# Antibody contacts on a bacterial metallopeptidase family protein

## How the starting antibody sat

The target was a bacterial metallopeptidase family protein; the sequence used may be only one domain of it. The binder was an antibody Fv, with its heavy chain marked H: and its light chain L:. Residues were numbered sequentially along each chain.

Target sequence: MVKSRAKENGMPTRLRLNAAEFDGVVAQAIERLPEEIRGYLDNMMIAVRNRPSRSMLREVGLNKGDTLLGLFQGVPLVHRSVTAPPLYPDTIYLFQEPLEEVCNTIEELEEQIEITLVHEVAHFVGMTEERLTELGYG

Starting antibody, heavy then light variable domain: VH: EVQLVESGGGVVQPGRSLRLSCAASEFNFSTYFMHWVRQAPGKGLEWVALISKNGKKKYYADSVKGRFTISRDNSKNTLYLQMNSLRAEDTAVYYCARGGRISSGGSGSGMVWGQGTTVTVSS VL: EIVMTQSPAFMSATPGDKVNISCKASQDIDDFLNWYQQKPGEAAIFIIQEDGKAGPGISPRFSGSGYGTDFTLTINNIESEDAAYYFCLQLFMYPYTFGGGTKVEIK

Structure prediction before any mutation:
Amino acid sequence: MVKSRAKENGMPTRLRLNAAEFDGVVAQAIERLPEEIRGYLDNMMIAVRNRPSRSMLREVGLNKGDTLLGLFQGVPLVHRSVTAPPLYPDTIYLFQEPLEEVCNTIEELEEQIEITLVHEVAHFVGMTEERLTELGYG
Amino acid sequence: EVQLVESGGGVVQPGRSLRLSCAASEFNFSTYFMHWVRQAPGKGLEWVALISKNGKKKYYADSVKGRFTISRDNSKNTLYLQMNSLRAEDTAVYYCARGGRISSGGSGSGMVWGQGTTVTVSS
Amino acid sequence: EIVMTQSPAFMSATPGDKVNISCKASQDIDDFLNWYQQKPGEAAIFIIQEDGKAGPGISPRFSGSGYGTDFTLTINNIESEDAAYYFCLQLFMYPYTFGGGTKVEIK
């Protein structure tokens, strides 16, 4: 989980991409990932939303006005019986508006997305902060 | 611009098999989860199956589990649905669909659909 | 699995009308709901994203609202080319499930 303070109140923002442009930056960020990390993404969904939902913010203990850059969602099936088949693919969400709000250039955005993806995969696999630092993402 | 072209539909007898194909172009096929969705005559839409980017994780609706197999060949930009032990209730138009932004139906776009191919299961 | 109940099944409208189509989920799905339009003989197209805004290239006459279990597609100032089959799709959990659809005719 990667947290950020949202910019607010209509201050001019510097970076705004359409969906195709943003998705292209995501693709470039994925190409830059270490092979170990990128391998885990082969079977994960990467979904882009404009902003986190209300329940996503509550799940991670954030308040109105705070926001998220990304979120791994592959948690236990809280509303399913233990006998139901697991049908829920692991998903990493990227939140476009929060990501754009903390970046001034495409290059910064690509790097931020890369960092966000690494940290969400690390959460998924239980990677330690020490290991993340060894990979250059401390 | 995104193009998904399904083929392989036809008329078959109950109990027989049929293989559908979906040729994908104008997008990076290997980076998307892919779906099959069907629509029986005069009925609503039904999600059928989903496959991960590298093809290792597959998900099915209960109505087809054990009988249908989704697969993909990323080198050919092609999605497949192997349909075994066909039943009359499998009669439908089958649509190939790409997930929304990147690999799911997130903000800014949803699933992109092909034109469909018709499967009729009749004795 | 999550049951999506859509109503009405059919409606007729006159050009210029405002129409509402309801989609109700059998459990809380947060805002994980999209809307699609399917014209006869054509592939379905995405029209409404989860925040209720019209998707890329879609007329702003289309909007969505709702959260939790009750969702509405609204078409303002309906036009003859809006005659189509409309359906919702929940994306909260697998299996993804569709509403039964609403056929809209324009007189």

Every structure and every effect on binding described here was computed, not measured, and could be wrong.

In the starting model, the heavy chain covered the target's Leu41 to Val48 stretch. H:Phe33 packed on target Asn43, Met44 and Met45, while H:Ser52 hydrogen-bonded to Asn43. In CDR-H3, H:Arg101 formed a salt bridge with target Asp23. The light chain sat over target residues 49 to 56, with L:Asp31 paired to Arg49, L:Asp30 hydrogen-bonded to Ser53 and Ser55, and L:Phe32 packed on Met56 and Tyr93. Both chains reached the target's 87 to 89 loop, through H:Tyr59 and L:Tyr94.

## The CDR-H3 tip and the CDR-L1 loop

The first mutant carried H:isoleucine 102 to arginine. H:Ile102, in CDR-H3, had packed on target Asp23, Val26, Ile46 and Val48. Predicted affinity stayed about level, so the starting design remained the current lead. H:Arg102 packed on target Ala19 and Val48 and hydrogen-bonded to Gln96, but neighbouring H:Arg101 gave up its salt bridge with Asp23 and its packing on Ala19 and Val48. One arginine had probably just taken over much of the other's role.

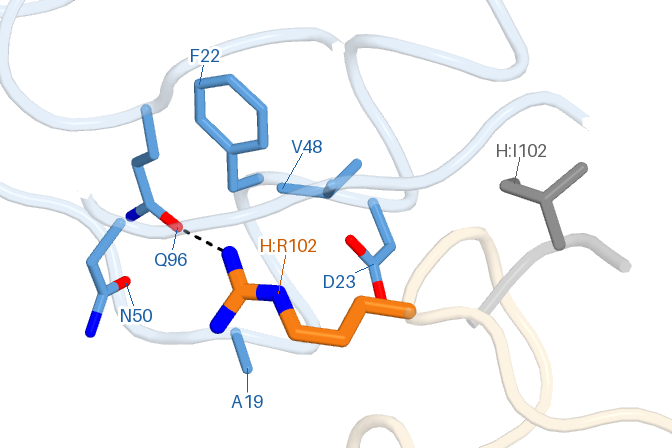
Close-up of H:isoleucine 102 to arginine, the old binder laid onto the new pose, with the old side chain gray, the new one orange, and target residues including Ala19, Asp23, Val48 and Gln96 blue. The close-ups each come from a single predicted structure, whose polar contacts are dashed; the discussion ignores those that don't recur across predictions.

The next substitution was L:phenylalanine 32 to tyrosine, in CDR-L1, where the phenylalanine had packed on target Met56 and Tyr93. The mutant was a poorer predicted binder, and the current lead stood. The model gave no reliable placement for the new side chain; the added hydroxyl may have been unwelcome at a spot used for packing.

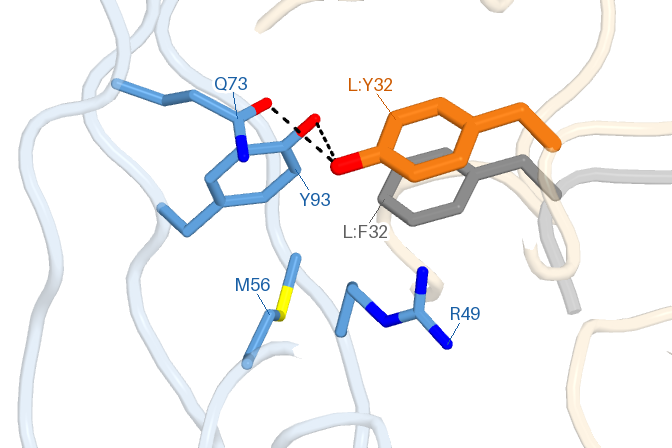
Close-up of L:phenylalanine 32 to tyrosine, with target residues Arg49, Met56, Gln73 and Tyr93.

A double mutant then combined H:leucine 50 to phenylalanine, in CDR-H2, with H:serine 103 to methionine, in CDR-H3. H:Leu50 had made only marginal contact with target Pro89, whereas the backbone of H:Ser103 had hydrogen-bonded with the backbone of Ile46. The pair was inferior by the score and was dropped. Neither new residue could be placed with confidence, so the contacts did not show which substitution was at fault, if only one was.

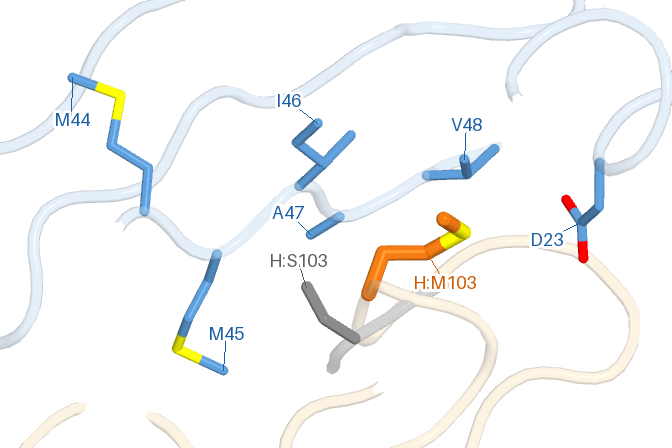
Close-up of H:serine 103 to methionine, the variant laid onto the earlier design's pose, with target residues including Met45, Ile46 and Val48.

## The light-chain rim and the base of CDR-H3

L:methionine 93 to arginine changed a CDR-L3 residue that had no steady contact with the target. It was predicted to be tolerated, with no real change, and was not carried forward. L:Arg93 packed on target Leu87, and H:Phe33 gained packing on Pro89. Why these additions brought no predicted gain was not evident from the contacts.

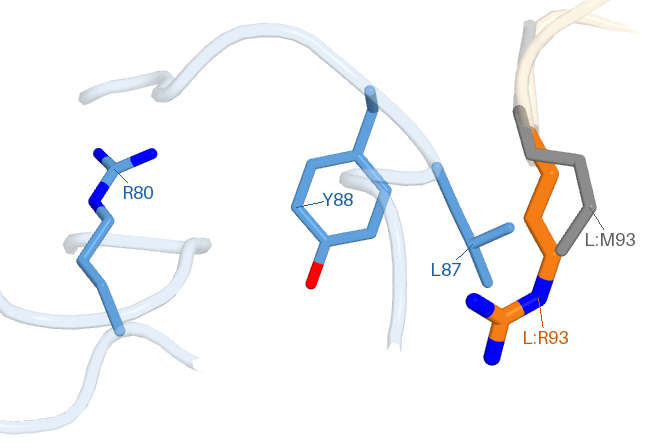
Close-up of L:methionine 93 to arginine, with target residues Arg80, Leu87 and Tyr88.

L:aspartate 31 to asparagine altered the CDR-L1 residue that had formed a salt bridge with target Arg49. The result was a predicted loss, and the current lead was kept. The asparagine had no dependable modelled position, but it is neutral, and losing the negative charge opposite Arg49 was the likely reason.

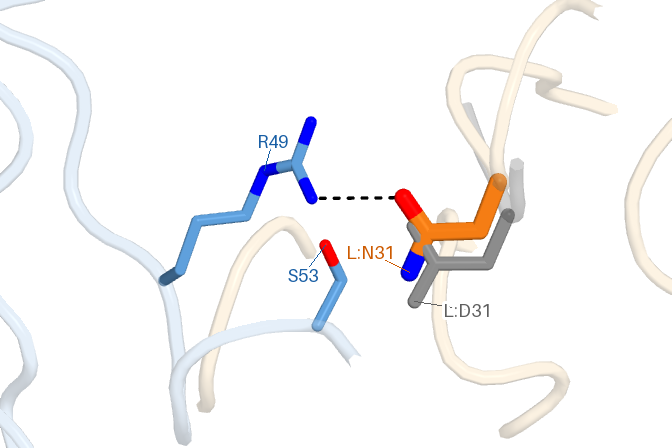
Close-up of L:aspartate 31 to asparagine, with target residues Arg49 and Ser53.

Another double mutant paired H:glycine 99 to glutamine, in CDR-H3, with L:aspartate 51 to tryptophan, in CDR-L2. H:Gly99 had made no steady target contact, and L:Asp51 had only grazed Asn50. Together they were superior by the score, and this mutant became the current lead. H:Gln99 packed on target Met45 and L:Trp51 on Asn50. H:Leu50 also gained packing on Pro89, although H:Lys57 lost its salt bridge with Asp90 and H:Arg101 its hydrogen bond to Gln96. Larger side chains probably helped by covering more of the target, but the two contributions could not be separated.

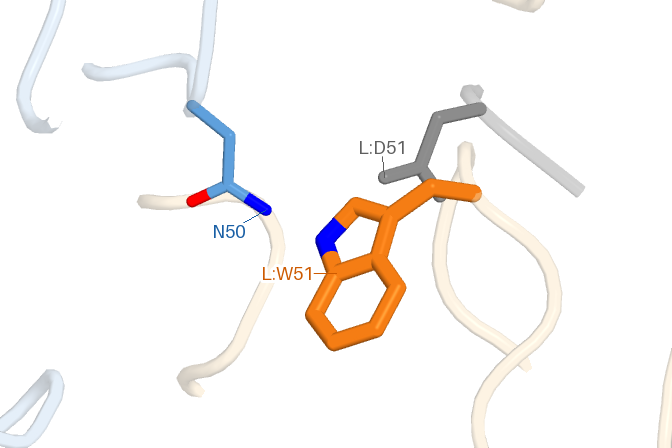
Close-up of L:aspartate 51 to tryptophan, with target residue Asn50.

On this new lead, H:tyrosine 59 to lysine was combined with H:arginine 101 to lysine. H:Tyr59, in CDR-H2, had packed on target Leu87, Tyr88 and Pro89; H:Arg101 no longer had a steady target contact. The combination was predicted to be severely damaging and was rejected. Neither lysine had a trustworthy pose. Loss of the aromatic ring beside the 87 to 89 loop may have contributed, though the two substitutions were never tested apart.

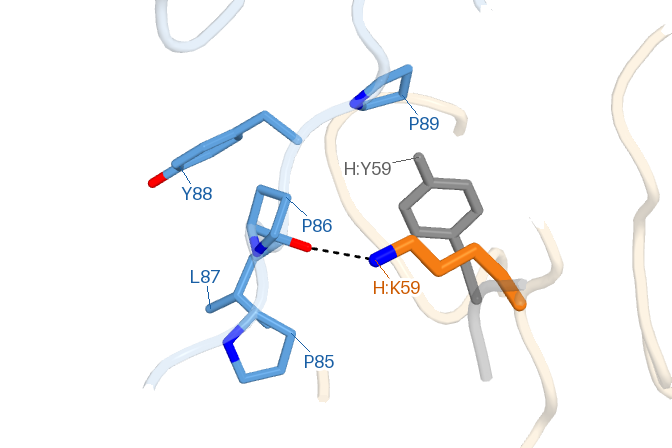
Close-up of H:tyrosine 59 to lysine, with target residues including Leu87, Tyr88 and Pro89.

## CDR-H3 and CDR-L1 in the new setting

H:isoleucine 102 to arginine was then tried again, now on the current lead, where the isoleucine packed on target Asp23, Val26 and Val48. This time predicted affinity rose, and the mutant became the current lead. H:Arg102 formed a salt bridge with Asp23, hydrogen-bonded to Gln96 and packed on Ala19 and Val48, while the backbone of H:Arg101 hydrogen-bonded with that of Val48. With H:Arg101 already detached from this site, the new arginine probably filled a vacancy instead of displacing a neighbour.

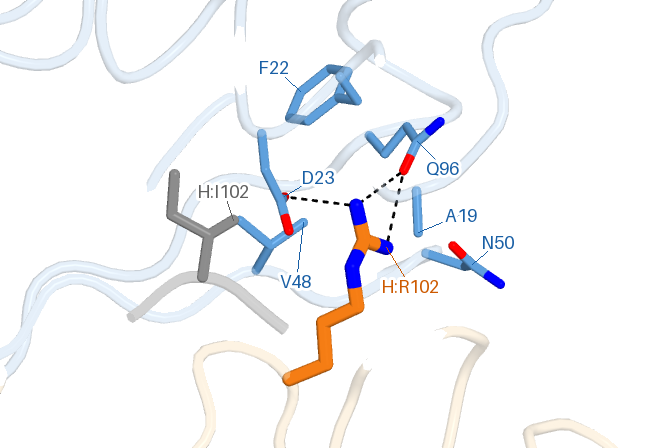
Close-up of H:isoleucine 102 to arginine on the later lead, the old binder laid onto the new pose, with target residues including Ala19, Asp23, Val48 and Gln96.

L:aspartate 31 to arginine returned to the partner of target Arg49, this time reversing the charge. The mutant was a far poorer predicted binder and was set aside. No reliable pose emerged, but a positive side chain there would be expected to repel Arg49.

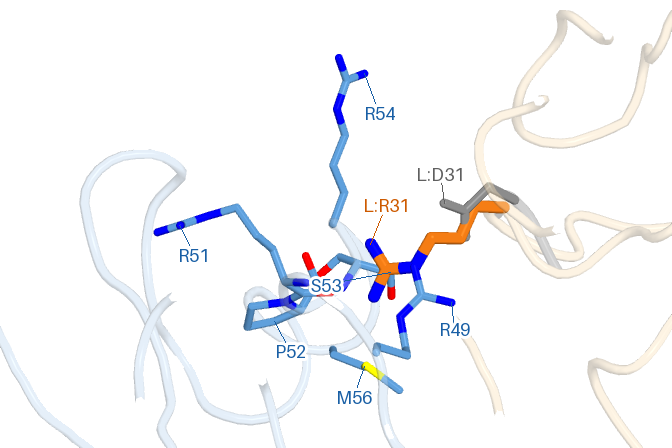
Close-up of L:aspartate 31 to arginine, the variant laid onto the earlier design's pose, with target residues including Arg49, Ser53 and Arg54.

L:aspartate 30 to glutamine replaced the neighbouring residue, which had hydrogen-bonded to target Ser53 and Ser55 and packed on Ser53. A large predicted loss followed, leaving the lead unchanged. The glutamine could not be placed confidently; it is longer and uncharged, and either difference might have disturbed the hydrogen bonding to the serines.

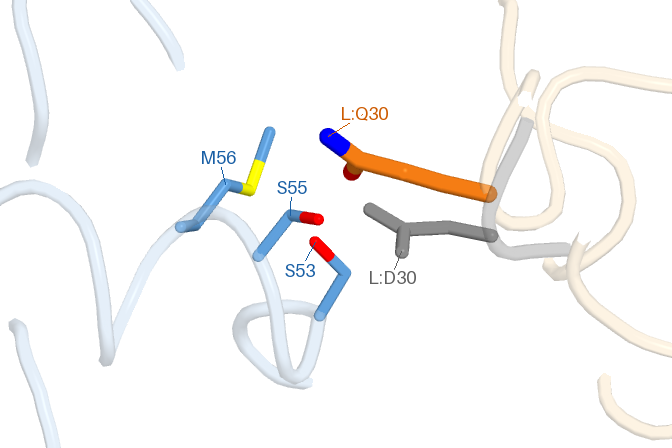
Close-up of L:aspartate 30 to glutamine, the variant laid onto the earlier design's pose, with target residues Ser53, Ser55 and Met56.

## CDR-L3, CDR-H2 and the far side of CDR-H3

L:tyrosine 94 to leucine changed a CDR-L3 residue that had packed on target Met45, Tyr88 and Pro89. The substitution was predicted to be advantageous and gave the next current lead. L:Leu94 packed on Leu87, Tyr88 and Pro89, and its backbone hydrogen-bonded with that of Leu87. L:Glu50 gained packing on Arg49 and hydrogen bonds to the backbone of Asn50 and Arg51, while some heavy-chain packing on Tyr88 and Pro89 was lost. A smaller, nonpolar side chain probably suited this largely hydrophobic patch.

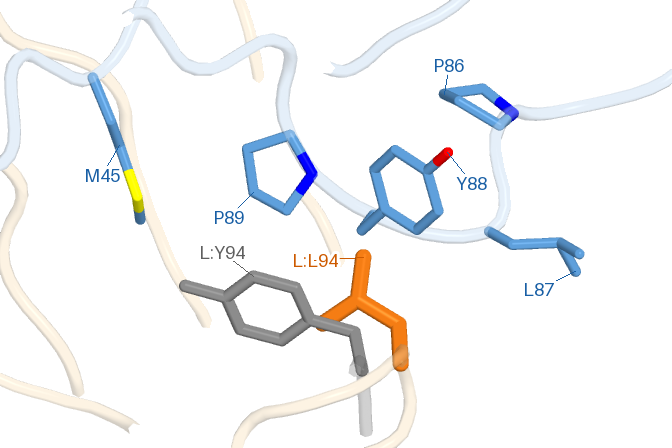
Close-up of L:tyrosine 94 to leucine, with target residues including Leu87, Tyr88 and Pro89.

H:serine 52 to phenylalanine affected the CDR-H2 serine that hydrogen-bonded to, and packed on, target Asn43. By the score the mutant was far inferior, and it went no further. H:Phe52 packed on Asn43 and Pro89 but lost the hydrogen bond, and nearby H:Phe33, H:Leu50 and H:Lys53 lost contacts too. The ring was probably too bulky for the site.

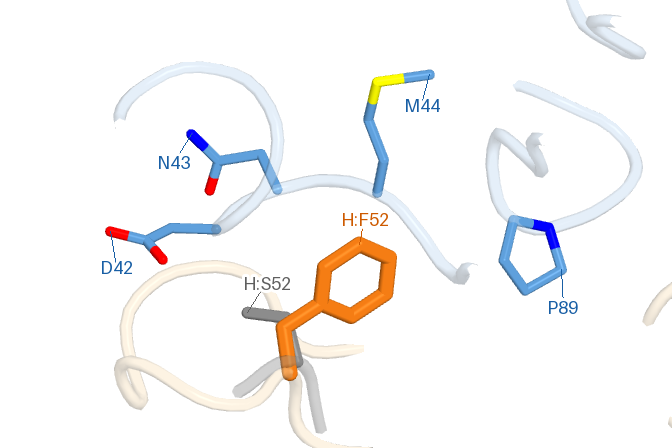
Close-up of H:serine 52 to phenylalanine, with target residues Asp42, Asn43, Met44 and Pro89.

H:serine 107 to glutamine lay in a part of CDR-H3 without steady target contact. It left the prediction essentially where it was, and the lead did not change. H:Gln107 made no steady contact either. H:Ser103 gained a backbone hydrogen bond with Val48 and packing on Arg49, yet the contacts did not explain why this failed to help.

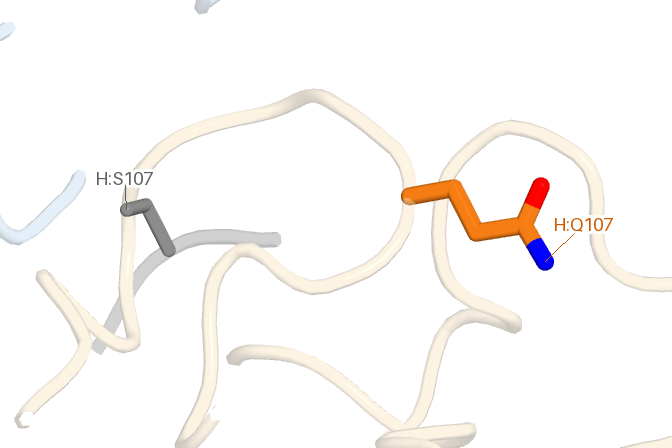
Close-up of H:serine 107 to glutamine, the old binder laid onto the new pose, with no target residue close enough to be drawn.

H:serine 52 to histidine revisited the residue facing target Asn43. The outcome was a predicted loss, and the current lead was retained. H:His52 still packed on Asn43 and hydrogen-bonded to its backbone, but H:Leu50, H:Tyr59 and L:Leu94 each lost some packing nearby. As with phenylalanine, size was the likely problem.

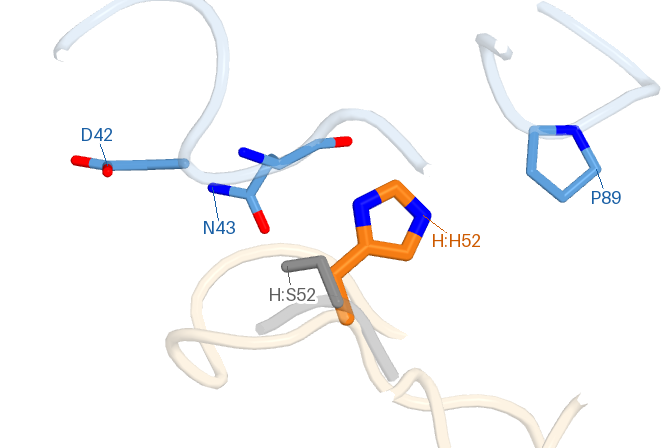
Close-up of H:serine 52 to histidine, with target residues Asp42, Asn43 and Pro89.

The overall best was therefore the mutant that introduced L:Leu94, which also carried H:Gln99, H:Arg102 and L:Trp51. It was predicted to bind far better than the starting design, though its modelled interface was only moderately certain.

Final antibody, heavy then light variable domain: VH: EVQLVESGGGVVQPGRSLRLSCAASEFNFSTYFMHWVRQAPGKGLEWVALISKNGKKKYYADSVKGRFTISRDNSKNTLYLQMNSLRAEDTAVYYCARQGRRSSGGSGSGMVWGQGTTVTVSS VL: EIVMTQSPAFMSATPGDKVNISCKASQDIDDFLNWYQQKPGEAAIFIIQEWGKAGPGISPRFSGSGYGTDFTLTINNIESEDAAYYFCLQLFMLPYTFGGGTKVEIK

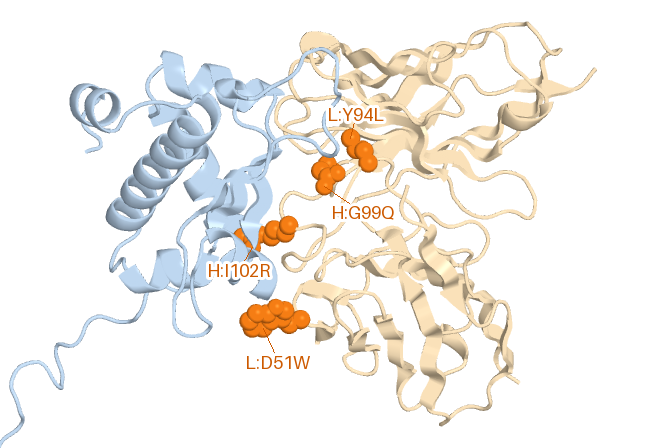
The whole final complex, with the target pale blue, the binder pale orange, and the side chains that differ from the start shown as orange spheres.

## What this target wants from a binder

The predictions favored a negative charge at L:31, opposite target Arg49: neutral asparagine was worse and arginine far worse. They also favored aspartate at L:30, beside Ser53 and Ser55, and phenylalanine over tyrosine at L:32. At H:52, facing Asn43, a small polar serine was preferred, and both larger aromatic replacements were predicted to be harmful.

Near the 87 to 89 loop, leucine outscored tyrosine at L:94. At H:102, arginine could reach Asp23 and Gln96, but its predicted benefit depended on the setting: it appeared only after H:Gln99 and L:Trp51 were present. Those two were favored as a pair, with their separate value unknown. Replacing H:Tyr59 and H:Arg101 together with lysines was best avoided, as was the joint change at H:50 and H:103, though neither result assigned blame to one position. The substitutions tried at L:93 and H:107 offered no predicted advantage.